A tryptophan, flanked on its helix by a phenylalanine and several glutamines, marks the site where a nanobody is modelled against a TBC domain containing protein from Apicomplexa.

Target: MFCLQDHFTFGQPGIQRSVMKLTDIVKRVDEPLYVHLSTQGVDFLQMSFRWMNCLLMREFPLRCIIRLWDTYIAEHAEGFSSFHVYVCAVFLVFWSQQLKQMNFQQLMIFIQNFPTADWTEQEMETLLAEA

Starting nanobody: QVQLVESGGGLVQAGGSLRLSCAASGSLSGLRTVGWYRQAPGKQRELVAVITSGGSTFYADSVEGRSTISSDNAKNTVYLQLSSLKPEDTAVYYCNAVFRGGGTILRQTSYWGQGTQVTVSS

Predicted starting complex, target first:
């Protein structure tokens, strides 16, 4: 398991700050999605903990993770954590139209099982370009 | 403009099967996903299945193991195969296509079909 040390535990300040930033970004760029998630009772920390703790490693096939981590390495220390939060935001918004049709139970299942198994480096590059 | 036309609904006995079709006309440039949703009378519309332009799929728990979503790009058509149908599957089934708006993931445009009725008798 390839997870950063300061993101390993629930409630760590680094993860909390990242989740707060994620929440703010989603509210700003896709307020209807933010409102829907809030109305259904989805907790952003609960939703995004795995994304922050494992740097999206569990969300994509290996070929996409390699491409993602290449970009993270190129962003260097000053942009790395901030860039990751934007990547998480764009990844979530990618599914906005589907998510807005789901109740809490469906949301939690879908969010833990985003259908990315057949994504290629090209889909990942598109995601990264938006971030 | 994109237009979506669902077909293949009807009356079927419990345990039976149906194949629903969602035929698209117009430009599919920027297509990201096609989803099937259903709405029973007095209920909220719920997701049934999604297929991405890359072929990845998701199924709601209520139909997991009893459904297959697939696409035929030559015909611009997405299919939902339902089997082992139950009376609780009775609903109007809609397809929804989501497109990248303005060349960005952050802008999205979606289109809905008119729906096709599926009725499962016991």
């Amino acid at each position: 398991m390839f997870c950063l040390q300061d993101h390993f535990t629930f409630g760590q300040p680094g993860i909390q700050r990242s989740v707060m930033k994620l929440t703010d970004i989603v509210k700003r760029v896709d307020e209807p999605l933010y409102v829907h998630l809030s109305t259904q009772g989805v907790d952003f920390l609960q939703m995004s903990f795995r994304w922050m703790n494992c740097l999206l490693m569990r969300e994509f096939p290996l070929r996409c993770i390699i491409r993602l981590w290449d970009t993270y390495i190129a962003e260097h220390a000053e942009g790395f954590s901030s860039f990751h939060v934007y990547v998480c935001a764009v990844f979530l918004v990618f599914w906005s139209q589907q998510l807005k049709q789901m109740n809490f139970q469906q949301l939690m299942i879908f969010i833990q099982n985003f259908p990315t198994a057949d994504w290629t480096e090209q889909e990942m590059e598109t995601l990264l370009a938006e971030a | 403009q994109v237009q979506l036309v669902e077909s293949g609904g009807g009356l079927v006995q419990a345990g039976g099967s149906l194949r629903l079709s969602c035929a698209a006309s117009g430009s599919l440039s920027g297509l990201r996903t096609v989803g099937w949703y259903r709405q029973a009378p007095g209920k909220q519309r719920e997701l049934v299945a999604v297929i991405t332009s890359g072929g990845s799929t998701f199924y709601a728990d209520s139909v997991e193991g009893r459904s297959t979503i697939s696409s035929d790009n030559a015909k611009n058509t997405v299919y939902l195969q339902l089997s082992s149908l139950k009376p609780e599957d009775t609903a109007v089934y809609y397809c929804n296509a989501v497109f990248r708006g303005g060349g960005t993931i952050l802008r999205q445009t979606s289109y809905w079909g008119q729906g096709t009725q599926v009725t499962v008798s016991s």

All structures and mutation effects here are computed rather than measured. Each step mutates the parent sequence, meaning the best nanobody so far. Numbering is sequential along each chain and follows no antibody scheme.

## Step 1: CDR2 and CDR3

F58L+R100K+S110T is likely, relative to the parent sequence, detrimental to binding. In the parent, Phe58 lies against target Ile109, Phe110 and Pro115, Arg100 forms a salt bridge with target Glu130, and Ser110 meets target Gln97. The variant cannot be placed reliably. Leucine may cover the hydrophobic patch less fully than a ring, but its effect is not isolated.

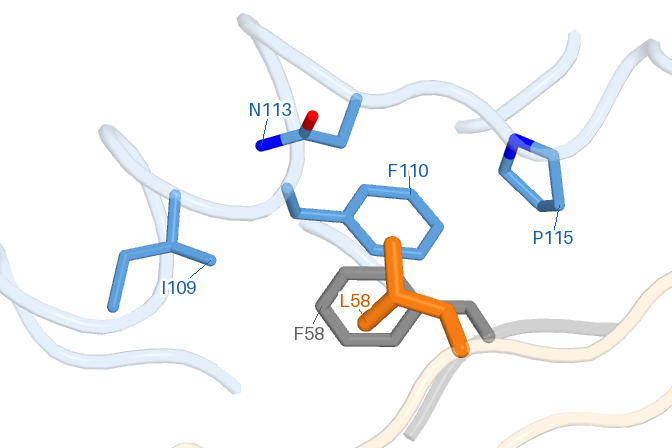
F58L beside target Ile109, Phe110 and Pro115, with the old side chain gray, the new one orange and target residues blue. Each close-up shows one of several predicted models, with close polar atoms joined by dashes; the text follows the consensus of the predictions, so the two can differ.

## Step 2: Position 56

S56D is predicted to weaken binding. Ser56 of CDR2 hydrogen-bonds to the target loop backbone at Pro115, Ala117 and Asp118. The variant's pose is uncertain, but aspartate lacks serine's hydroxyl donor and could be repelled by target Asp118.

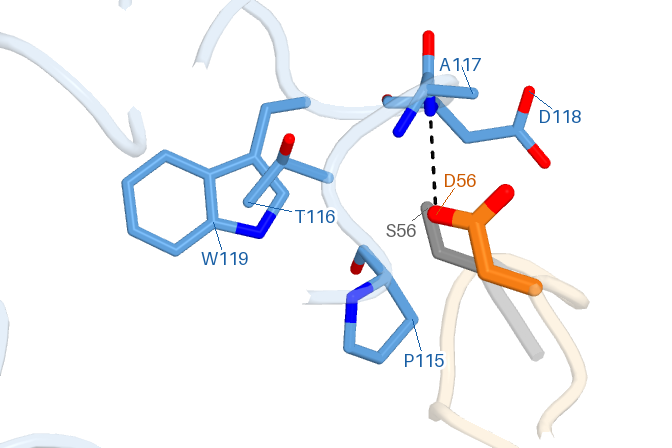
S56D and the target loop from Pro115 to Trp119.

## Step 3: Positions 56, 105 and 110

With S56H+I105R+S110E, affinity will probably fall sharply. Besides replacing both small serines, this puts a charge in place of CDR3 Ile105, which rests on target Val90, Phe94 and Glu130. No dependable pose results, and any of these mutations could be responsible.

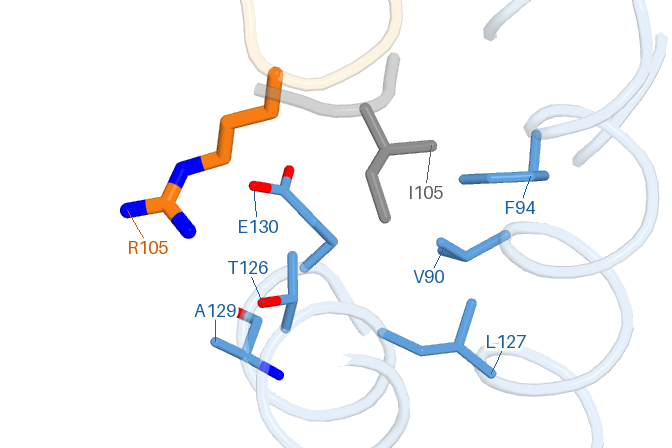
I105R, laid onto the parent's pose, near target Val90, Phe94 and Glu130.

## Step 4: Two tyrosines

For S56Y+L106Y, the predicted binding verdict is strongly unfavorable. The parent's Leu106, in CDR3, contacts target Val90 and Val93. The new contacts are unresolved, though a tyrosine may be too bulky where binder Ser56 approaches the target backbone.

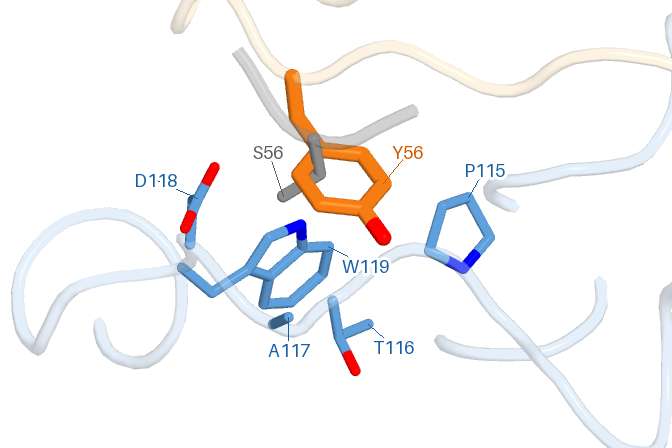
S56Y beside target Pro115, Ala117 and Asp118.

## Step 5: Within CDR3

T104S+L106Y is likely beneficial for binding and is carried forward. Binder Tyr106 keeps leucine's contacts with target Val90 and Val93 and also reaches Val29. The hydrogen bond from binder Thr104 to target Glu130 gives way to a glancing contact, so broader hydrophobic packing plausibly outweighs that loss. This also points to S56Y as the likelier liability in step 4.

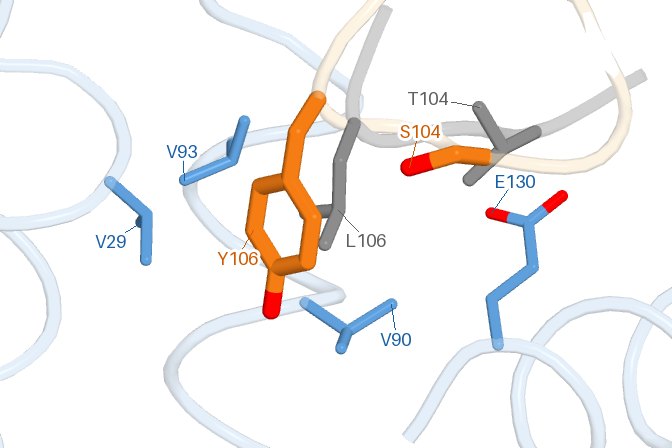
T104S+L106Y with target Val29, Val90, Val93 and Glu130.

## Step 6: The base of CDR3

V98S+S110Y is expected to weaken binding greatly. In the parent sequence, Val98 sits against target Gln97 and Ser110 only grazes it. Serine may give up useful packing, or tyrosine may crowd the spot, but the pose is too uncertain to tell.

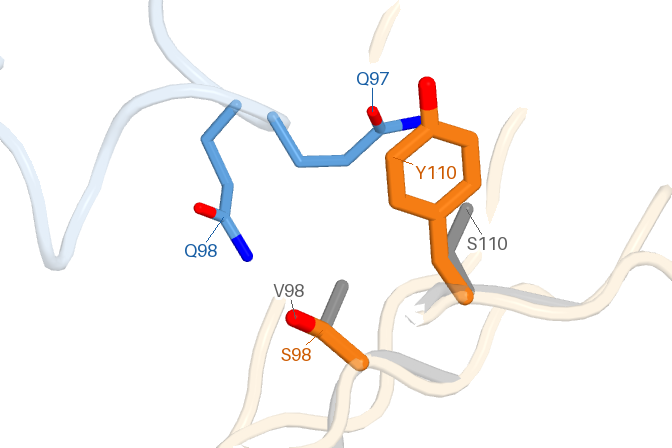
V98S+S110Y near target Gln97 and Gln98.

## Step 7: Arginine at 110

In the event of S110R, affinity will probably drop steeply. A serine that scarcely reaches target Gln97 becomes a long cation, and the complex is no longer modelled with confidence. Repulsion from nearby target Lys100 is one possible cause.

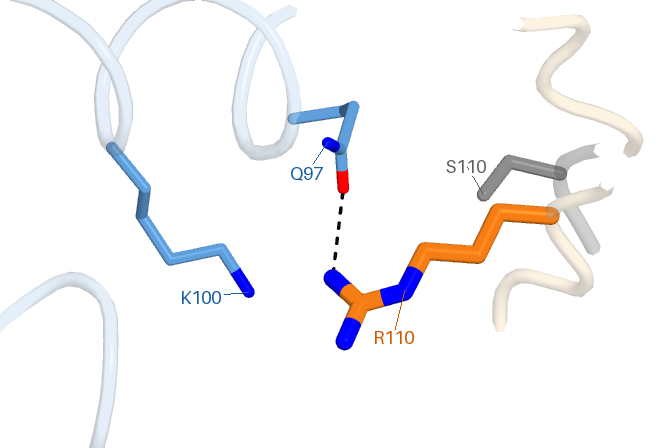
S110R with target Gln97 and Lys100.

## Step 8: Positions 54 and 105

For G54E+I105L, the computed binding verdict is unfavorable. Gly54 of CDR2 merely brushes target Asp118 and Glu123. Glutamate contacts both and hydrogen-bonds to target Trp119, but brings its negative charge close to Glu123. Binder Leu105 keeps target Val90 and Glu130 while trading Val93 for Phe94. Repulsion is a plausible cost, although the leucine may contribute.

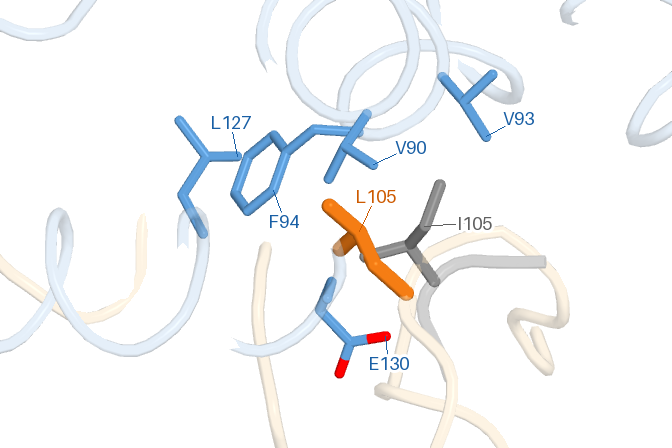
I105L among target Val90, Val93, Phe94 and Glu130.

## Step 9: Leucine at 110

S110L is likely highly beneficial for binding and joins the parent sequence. Leucine packs against target Gln97, where serine made only marginal contact. Elsewhere, binder Thr33 gains contact with target Trp95, and framework Tyr37 and the Leu47 backbone gain hydrogen bonds to target Gln98 and Gln106, respectively. Binder Ser56 loses its bond to target Pro115. An aliphatic side chain may suit the methylenes of Gln97, without the charge of arginine or the bulk of tyrosine.

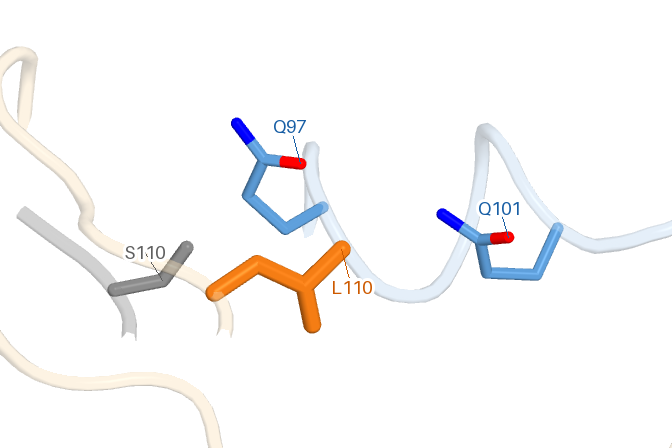
S110L beside target Gln97 and Gln101.

## Step 10: Positions 54, 105 and 108

G54Y+I105K+Q108N is predicted to weaken binding severely. Binder Tyr54 touches target Glu123 but lacks glycine's backbone bond to Asp118. Binder Lys105 has no stable partner, leaving target Val90 and Phe94. In CDR3, the shorter Asn108 keeps glutamine's bond to the target Val93 backbone but loses Gln97. New salt bridges from binder Arg32 and Arg100 to target Glu130 apparently cannot offset these losses and others at target Gln98, Gln106 and Phe110.

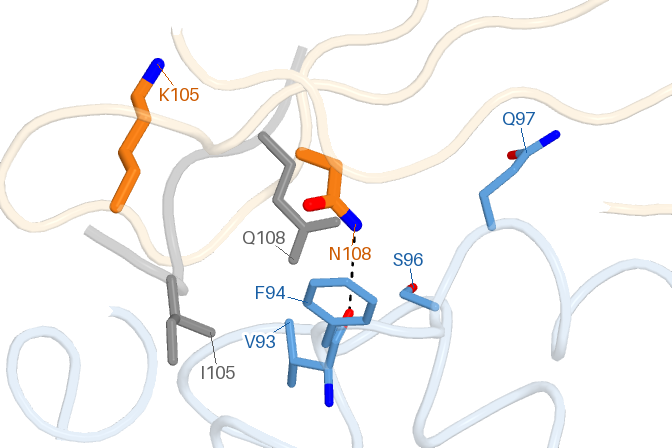
I105K+Q108N, with the parent laid onto the new pose, near target Val93, Phe94 and Gln97.

## Step 11: CDR1

With G35S, affinity will probably decrease markedly. Binder Gly35 hardly meets target Gln98, whereas serine hydrogen-bonds to it. However, binder Tyr37 loses its own bond to Gln98, and contacts with target Gln106 and Phe110 are lost, while others form at Phe94, Pro115 and Glu130. Even a small side chain here may shift how the nanobody sits.

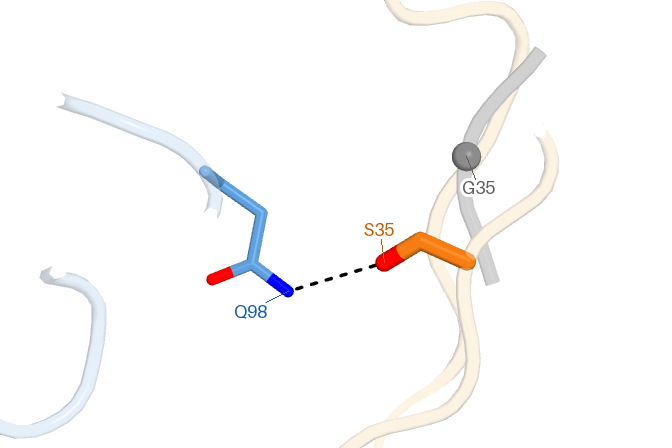
G35S and target Gln98.

## Step 12: Positions 56 and 98

For S56H+V98M, the predicted binding verdict is very unfavorable. The parent's Ser56 hydrogen-bonds to target Ala117 and Asp118, and its Val98 fits against target Gln97 and Gln98. Both replacements are larger and may not fit, though no trustworthy pose confirms this.

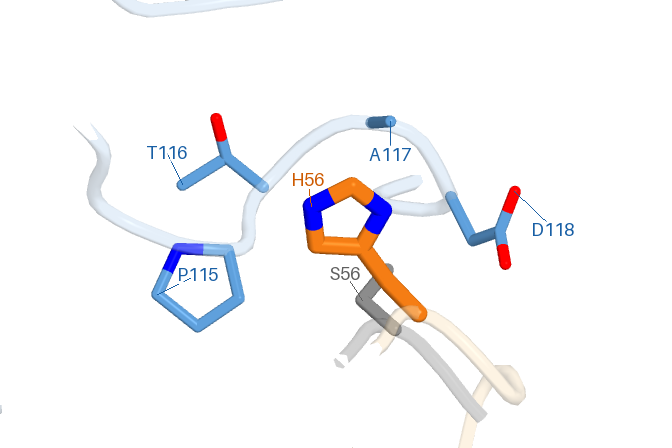
S56H beside target Pro115 through Asp118.

## Step 13: Position 108

Q108Y is likely very detrimental to binding. Binder Gln108 hydrogen-bonds to the target backbone at Val93 and Gln97. The variant has no well-defined placement, suggesting that a rigid ring cannot stand in for the flexible amide.

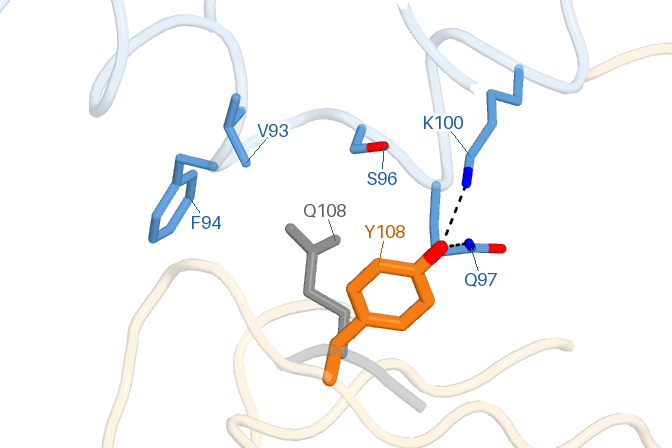
Q108Y with target Val93, Phe94 and Gln97.

## Step 14: Within CDR2

T52Y+F58I is expected to weaken binding substantially. Binder Thr52 nestles against target Trp95 and Pro115 and hydrogen-bonds to Asp118, while binder Phe58 covers target Ile109, Phe110, Asn113 and Pro115. The variant's contacts cannot be assigned. Crowding at the first position and lost aromatic surface at the second are both plausible.

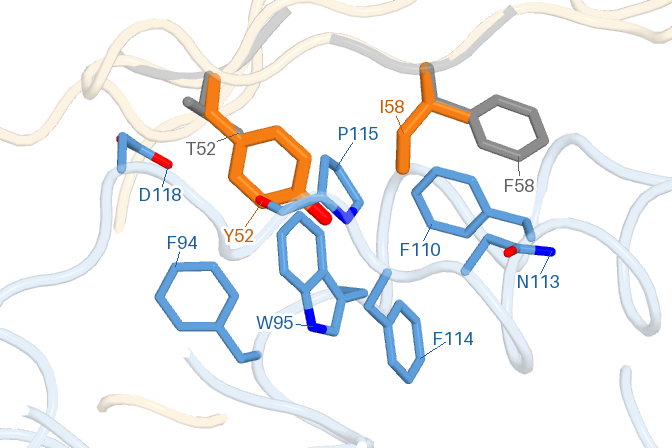
T52Y+F58I, laid onto the parent's pose, near target Trp95, Phe110 and Pro115.

## Step 15: Positions 54, 100 and 105

With G54R+R100F+I105V, affinity will probably increase, and the mutations are kept. Binder Arg54 replaces glycine's backbone bond to target Asp118 with packing there, a salt bridge to Glu123 and hydrogen bonds to Thr120 and Gln122. Binder Arg100 has no stable partner in the parent, whereas Phe100 meets target Phe94, which binder Arg32 releases. Binder Val105 retains isoleucine's contacts. Charge complementarity and aromatic packing may both help, but their shares cannot be separated.

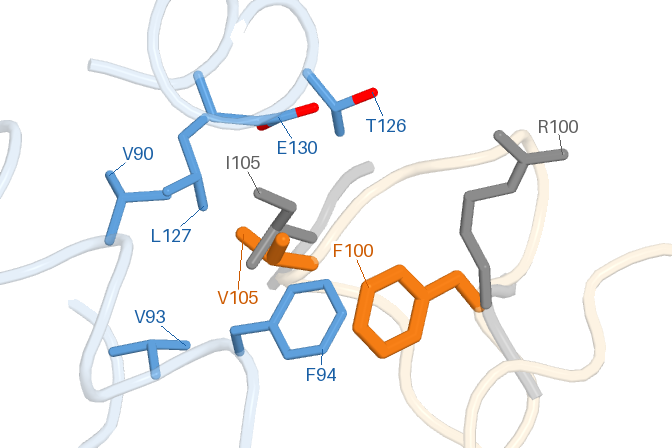
R100F+I105V with target Val90, Phe94 and Glu130.

## What the predictions favor

The best design carries G54R+R100F+T104S+I105V+L106Y+S110L. Its interface is confidently modelled, and it is predicted to bind far better than the starting nanobody.

Final nanobody: QVQLVESGGGLVQAGGSLRLSCAASGSLSGLRTVGWYRQAPGKQRELVAVITSRGSTFYADSVEGRSTISSDNAKNTVYLQLSSLKPEDTAVYYCNAVFFGGGSVYRQTLYWGQGTQVTVSS

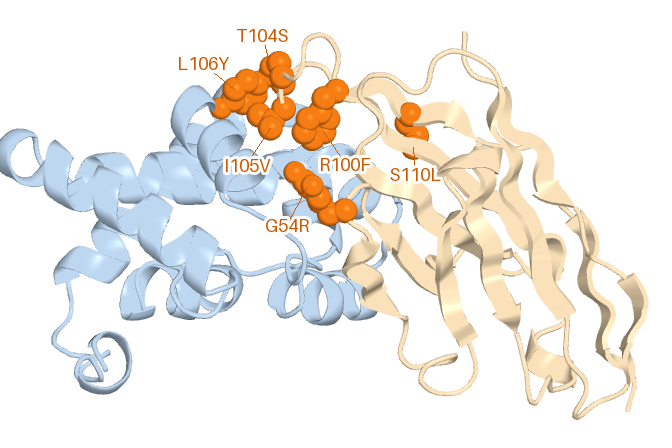
The final complex, with the target pale blue, the binder pale orange and the mutated side chains as orange spheres.

The predictions favor nonpolar and aromatic CDR3 side chains along the target helix. Leu110 against target Gln97 is the only gain traced to a single mutation. Phe100, Val105 and Tyr106, which cover target Val29, Val90, Val93 and Phe94, are supported only in combinations, as is Arg54 facing the target's acidic Asp118 and Glu123.

They also favor keeping binder Ser56 and Gln108 for hydrogen bonds to the target backbone, and Gly35 for room beside target Gln98. On weaker evidence, the binder should keep an aromatic Phe58 and compact Thr52 and Val98. Binder changes to avoid are an acid at 56, arginine at 110, tyrosine at 108 and serine at 35, and probably also bulk at 56, an acid at 54 and a positive charge at 105.